# Reading the interface between a minibinder and a SnoaL-like protein

The target is a SnoaL-like domain-containing protein from Pseudomonadaceae: MSQALEQLQARLARLEGEASVRRLMARYMDLCDVPRDSLALQSELAELFTEDAVWEGLGARAEQSFGRHQGREAVAAFVAGYLPPAEHFALNLHFIGSESIAVEEGGEKASGQWLMQQVSTYTDGRSELFGTRLNLDFRRVGEAWQISHFRTRRLLAMPLGALAEGKA

The starting design is a 77-residue minibinder: LLSYYSPDMLLFLSFVVIAARNQWRKDNGVDGDDDAGFSVDAIEIIGDDLKVFDKDGKIIFEQNFDDYAEYSDDDAI

Co-folded model of the target and the binder:
Amino acid sequence: MSQALEQLQARLARLEGEASVRRLMARYMDLCDVPRDSLALQSELAELFTEDAVWEGLGARAEQSFGRHQGREAVAAFVAGYLPPAEHFALNLHFIGSESIAVEEGGEKASGQWLMQQVSTYTDGRSELFGTRLNLDFRRVGEAWQISHFRTRRLLAMPLGALAEGKA
Amino acid sequence: LLSYYSPDMLLFLSFVVIAARNQWRKDNGVDGDDDAGFSVDAIEIIGDDLKVFDKDGKIIFEQNFDDYAEYSDDDAI
Repeated sequence: MSQALEQLQARLARLEGEASVRRLMARYMDLCDVPRDSLALQSELAELFTEDAVWEGLGARAEQSFGRHQGREAVAAFVAGYLPPAEHFALNLHFIGSESIAVEEGGEKASGQWLMQQVSTYTDGRSELFGTRLNLDFRRVGEAWQISHFRTRRLLAMPLGALAEGKA
Repeated sequence: LLSYYSPDMLLFLSFVVIAARNQWRKDNGVDGDDDAGFSVDAIEIIGDDLKVFDKDGKIIFEQNFDDYAEYSDDDAI
């Protein structure tokens, strides 16, 4: 295989890895958004994570409230516990941006960083805005990309007052 | 404030204005759609302190993000 062809194939693999990571992040956020047309299943969340995945909150507040969860099933159960049919969110919207994705040489691992704004309305009608920094690690497992480490750090939280009509 | 804002910053500032408007309405006893006295001239964030100023330089909304976090359960999943 020519050196030029090998270099093109490596470049394509990195671009494909970036696209796969981006789709994976979009899928995670979609599963966690409230409301949804259909319930997010714990198995759908579990499929996004490696068998040995870690999900953790960083910083003083998030370490206490979220903690650290290890293993695909523990992570999926923890995240799903916030979502319908549990009576927690009436609205939960995720807006991610400031994206930086790097696929490692060899195409087997990647990392990504985002800023996220999250708007949550709870069943009591109270609304909040969260600003967070997301730092994730990813691993290619077979033909699929999965989250191997999910780190969320709260940067800010603030009250929004009444966002939705008729709730209070 | 800035000559260029990213979409993320514009979204954030929009939520800040919404929060400031809601507080202003509460402070002034406004029930209807009459926001004639509401204005925003500046938004400042210094460390963990957010302040919103009206056209007369009056603070109409303020929040310390660190203090608020002590009362808020973390639900940012």

The binder's first helix lies against the target's strands, including Phe95, Val119, Leu129 and Met158. Its second helix and the following loop pass target Arg61, Glu128 and Arg154, and its last residue, Ile77, sits in a pocket lined by target Trp55, Phe66, Tyr82 and Phe89.

All structures and outcomes here come from prediction, not measurement, and real binding may differ. Each candidate is built on and compared with the current lead, initially the starting design.

## D75P

Problem: What happens when an acid in the binder's tail becomes proline?

Solution: Predicted affinity decreases sharply. Asp75 only grazes target Phe66, Tyr82, His88, Phe130 and Arg154, and with proline the model cannot place the binder reliably. Losing such light contacts explains little; proline may restrict this design's tail unfavorably.

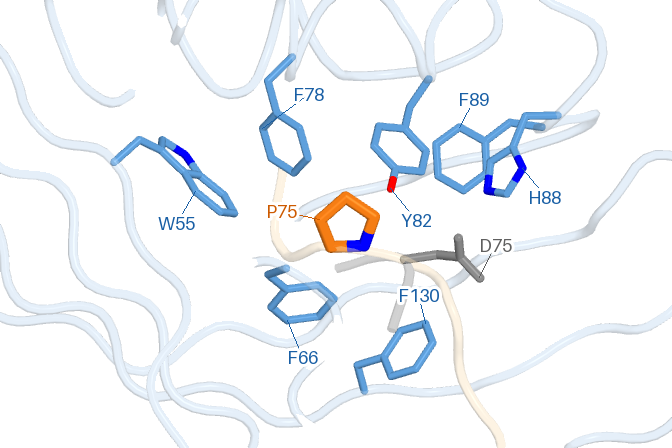
D75P near target Phe66, Tyr82 and His88, with the old side chain gray, the new one orange and target residues blue. These views use one predicted model apiece and draw its polar contacts as dashes; the description keeps to bonds found in a majority of the models.

## R25K + E70K + D74Y

Problem: How do lysines in both helices and a tyrosine in the tail fare together?

Solution: The combination is predicted to be deleterious. Binder Arg25 has no stable contact, Glu70 hydrogen-bonds to target Arg61 through its backbone, and Asp74 brushes target Arg154. The candidate's pose is uncertain, and no single mutation can be blamed.

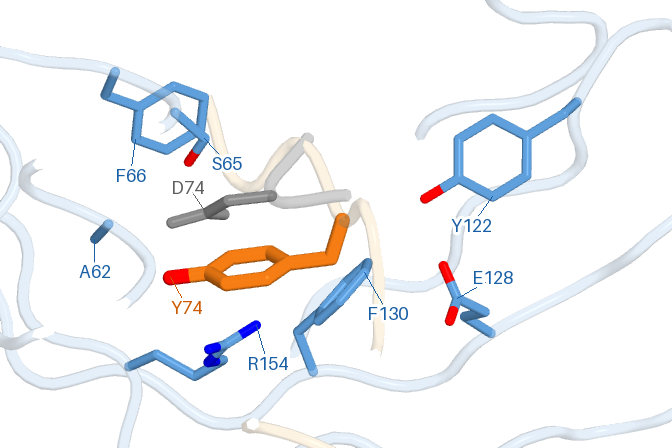
D74Y with target Phe66, Tyr122 and Arg154.

## Y68E

Problem: Can glutamate stand in for a tyrosine in the second helix?

Solution: Predicted affinity decreases greatly. Binder Tyr68 hydrogen-bonds to target Glu128 and rests against Ala157, Met158 and Pro159, whereas the candidate has no dependable pose. Glutamate probably fails twice, removing the ring and bringing negative charge near Glu128.

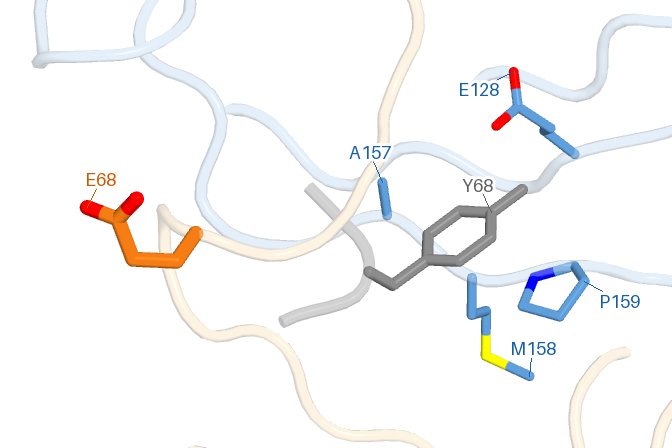
Y68E overlaid on the current lead's pose, with target Glu128, Met158 and Pro159.

## A69D + D74Y + D75P

Problem: What if the second helix gains an acid while the tail trades two for rings?

Solution: Predicted affinity decreases. Binder Ala69 makes a backbone hydrogen bond to target Arg61, while Asp74 and Asp75 touch the target only lightly. With no trustworthy placement of the candidate, contacts cannot explain the decline.

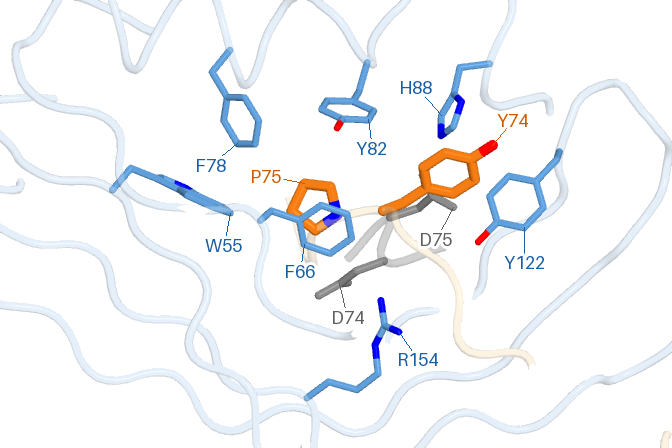
D74Y and D75P with target Phe66, Tyr82, His88 and Tyr122.

## D74H + A76R + I77L

Problem: How does the tail respond to histidine, arginine and leucine?

Solution: The set is predicted to be strongly deleterious, and the pose becomes uncertain. In the current lead, Asp74 skims target Arg154, Ala76 leans on target Phe130, and Ile77 occupies the pocket. Arginine's bulk or leucine's different branching could disturb that fit.

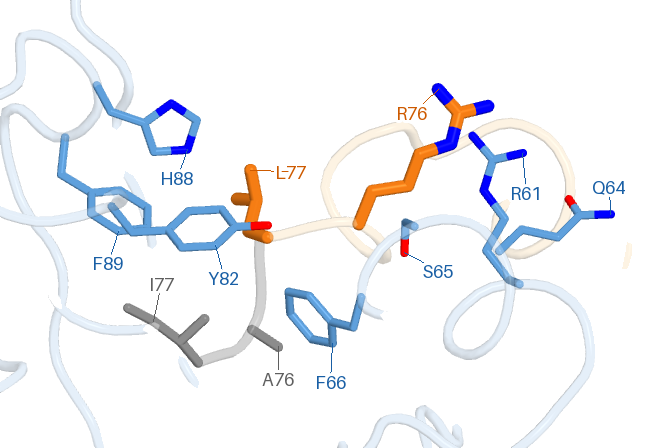
A76R and I77L overlaid on the current lead's pose, with target Phe66, Tyr82 and Phe89.

## L11F + I18L + N22Q

Problem: What do three conservative mutations do to the first helix?

Solution: A large decrease in affinity is predicted. Binder Leu11 sits against target Phe95 and Gln117, Ile18 grazes target Leu160 and Leu163, and Asn22 hydrogen-bonds to the Leu160 backbone. The candidate cannot be placed confidently; perhaps larger side chains at 11 or 22 misalign the helix.

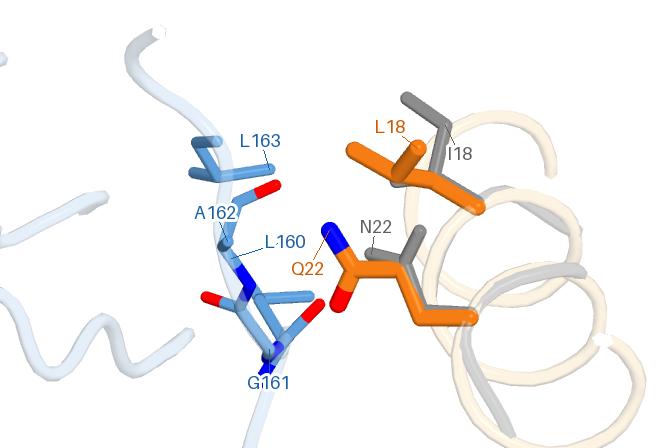
I18L and N22Q overlaid on the current lead's pose, with target Leu160 and Leu163.

## D67E + A69D + E70K

Problem: What follows from rearranging the charges on the second helix?

Solution: Predicted affinity increases, and this candidate becomes the current lead. Where Ala69 offered a backbone hydrogen bond, Asp69 forms salt bridges with target Arg61 and Arg154. Binder position 67 still makes no lasting contact, and Lys70 only brushes Arg61, losing Glu70's backbone bond. Charge pairing is a plausible cause, although A69D is not isolated and also appeared in an earlier unfavorable combination.

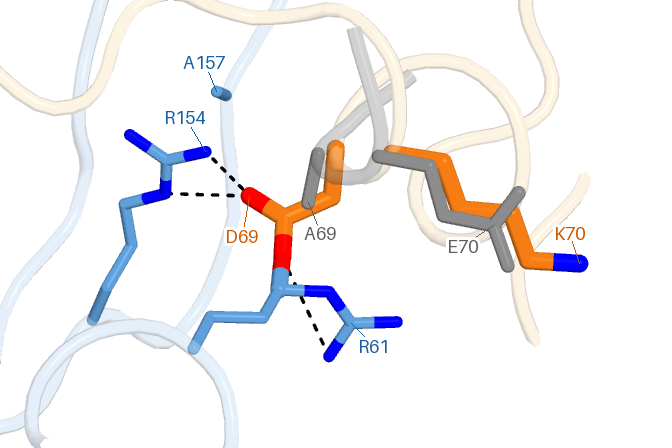
A69D and E70K with target Arg61 and Arg154.

## Q63V

Problem: Does valine suit the binder's third strand in place of glutamine?

Solution: The mutation is predicted to be beneficial and is carried forward. Gln63 rested on target Pro159, whereas Val63 hardly reaches it or Met158. Elsewhere, binder Phe61 now meets Pro159, Phe12 regains target Leu156, and Ser72 switches its hydrogen bond from target Glu128 to Arg154, though binder Leu50 leaves Met158. Valine favors strands, so it may help indirectly by settling its neighbors.

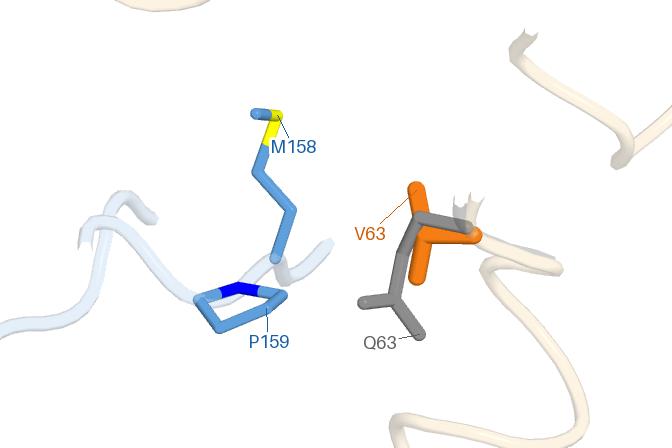
Q63V with target Met158 and Pro159.

## A19V + D69Q + I77F

Problem: What comes of enlarging a hydrophobic residue in the first helix and another in the tail while neutralizing position 69?

Solution: Predicted affinity decreases steeply. Binder Val19 keeps alanine's contact with target Leu160. Gln69 replaces the salt bridge to target Arg154 with a hydrogen bond, and Phe77 reaches more of the pocket, including target Cys32, Val79 and Phe89. Binder Phe15, however, loses target Phe95. The lost charge or a displacing ring might outweigh the extra packing.

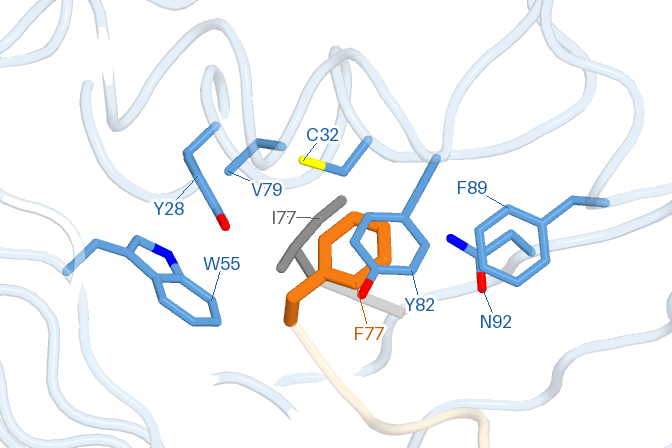
I77F with target Cys32, Trp55, Tyr82 and Phe89.

## D69I

Problem: What does isoleucine alone do at this second-helix position?

Solution: It is predicted to be deleterious. Binder Ile69 lies against target Arg61, Arg154 and Leu156, but gives up aspartate's salt bridge to Arg154 and backbone bond to Arg61. Hydrophobic contact seems a poor substitute for charge pairing here.

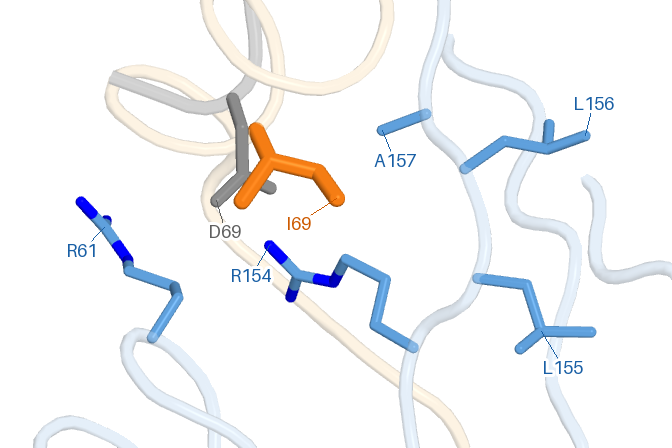
D69I with target Arg61, Arg154 and Leu156.

## D73K

Problem: What happens when a charge in the tail is reversed?

Solution: The mutation is predicted to be neutral, and the current lead stays. Binder Asp73 pairs with target Arg126 but lies near the like-charged Glu128. Lys73 pairs with target Asp124 but lies near Arg126. Attraction and repulsion appear to balance similarly for either charge.

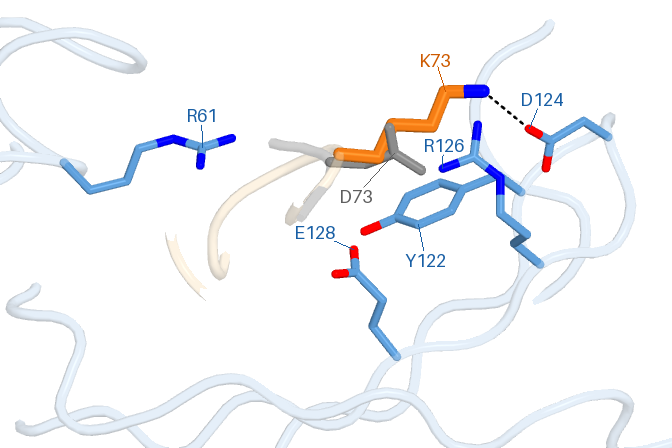
D73K with target Asp124, Arg126 and Glu128.

## F12Y + F15V + A76S

Problem: How does the binder take changes to two first-helix phenylalanines and a serine in the tail?

Solution: Predicted affinity decreases drastically, with no reliable pose. Binder Phe12 covers target Leu129 and Leu156, Phe15 covers target Phe95, Val119 and Leu129, and Ala76 makes only glancing contact. Adding a hydroxyl to one ring and removing the other probably spoils this hydrophobic patch, though the effects cannot be separated.

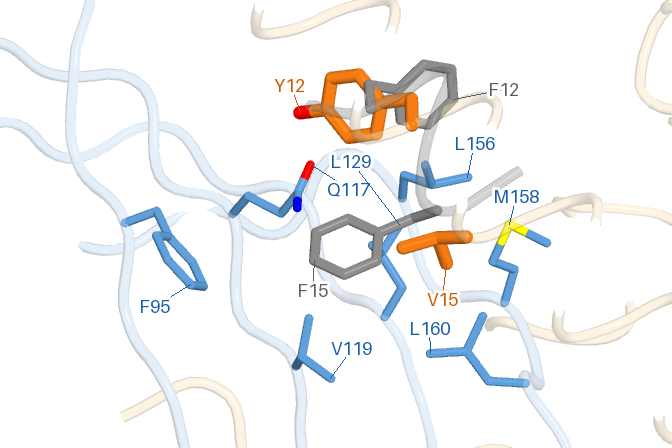
F12Y and F15V with target Phe95, Val119, Leu129 and Leu156.

## I18S + V63A + D75S

Problem: What do smaller side chains do in the first helix, third strand and tail?

Solution: Together they are predicted to be highly deleterious, leaving the placement in doubt. Binder Ile18 and Val63 scarcely touch the target, and Asp75 rests on target Phe130. These modest contacts do not explain the drop; the binder's own packing may suffer.

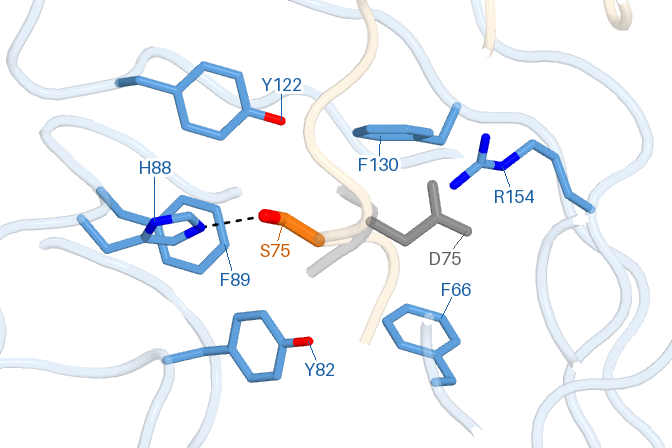
D75S with target Phe66, Tyr82 and Phe130.

## F15A + D74Y + I77M

Problem: How does alanine in the first helix combine with tyrosine and methionine in the tail?

Solution: Predicted affinity decreases by a wide margin, and no convincing pose emerges. The mutations remove binder Phe15's ring from the target's strands, the acid that lets Asp74 pair with target Arg61, and Ile77's branched shape from the pocket. Any of these losses could contribute.

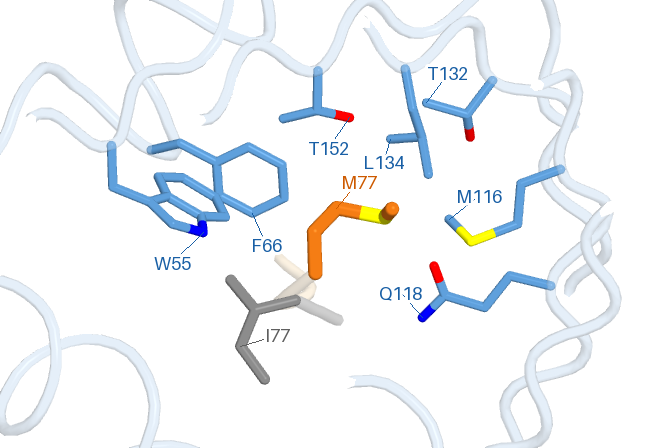
I77M with target Trp55, Phe66 and Gln118.

## A36S + D74Y + D75P

Problem: What happens when tyrosine and proline enter the current lead's tail, alongside a serine in another loop?

Solution: Predicted affinity increases, making this the current lead. Binder Tyr74 gives up aspartate's salt bridge with target Arg61, but settles against His88 and Tyr122 and bonds to Arg154 through its backbone. Pro75 moves from target Phe130 to Phe66, Phe78 and Tyr82, while position 36 remains without steady contact.

The rings seem to suit this aromatic surface. Yet both tail mutations fared poorly in earlier candidates, so any benefit probably depends on Ser36 or on the mutations already carried forward.

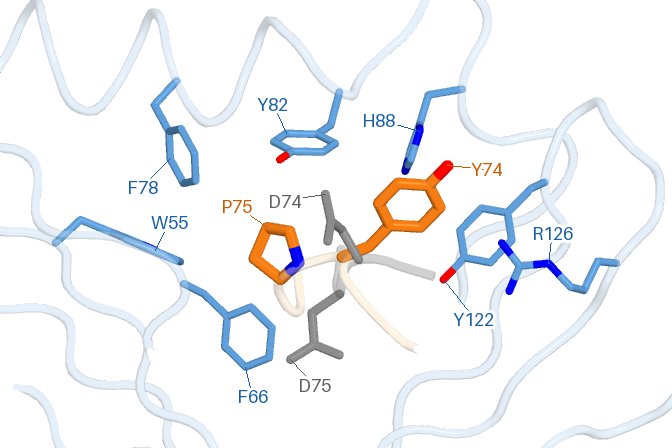
D74Y and D75P with target Phe66, Phe78, Tyr82, His88 and Tyr122.

## I77L

Problem: Can leucine replace its isomer at the end of the binder?

Solution: The swap is predicted to be severely deleterious. Binder Ile77 contacts target Phe78, Tyr82 and Phe89, with backbone hydrogen bonds to Asn92, His94 and Gln118. Leu77 keeps Tyr82 but shifts toward Cys32 and Leu83, bonding instead to target Tyr28. Binder Ser72 also loses its bond to target Glu128. Side-chain shape appears to determine how the tail seats.

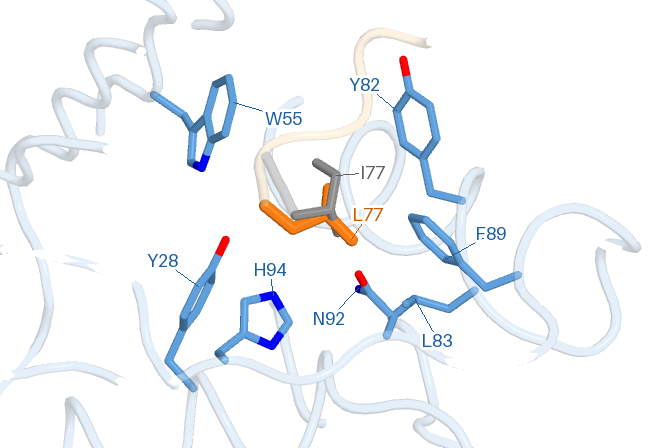
I77L with target Tyr28, Tyr82, Phe89 and His94.

## What this target wants

The best design carries A36S + Q63V + D67E + A69D + E70K + D74Y + D75P. Its interface is modelled confidently, with predicted affinity far above that of the start.

Its sequence is: LLSYYSPDMLLFLSFVVIAARNQWRKDNGVDGDDDSGFSVDAIEIIGDDLKVFDKDGKIIFEVNFDEYDKYSDYPAI

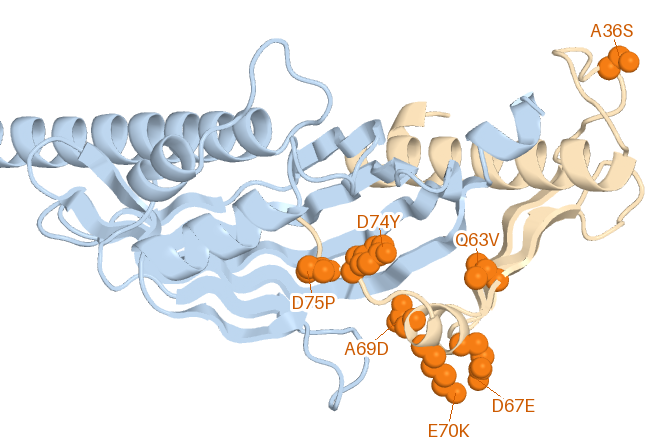
The final complex, with the target pale blue, the binder pale orange and side chains that differ from the start as orange spheres.

The predictions favor a hydrophobic first-helix face, with binder Leu11, Phe12 and Phe15 over target Phe95, Val119 and Leu129, although these positions were only changed in groups. Binder Phe61, Phe65 and Tyr68 cover the area around target Met158, and Tyr68 also bonds to Glu128. Valine is preferred to glutamine at binder position 63, and aspartate to isoleucine at 69, facing target Arg154.

In the tail, the predictions accept either charge at 73, favor Tyr74 and Pro75 only alongside the other retained mutations, and prefer isoleucine at 77. They argue against an acid at 68, a neutral residue at 69, shrinking Phe15, and assuming that a similar hydrophobic side chain will fit the pocket equally well.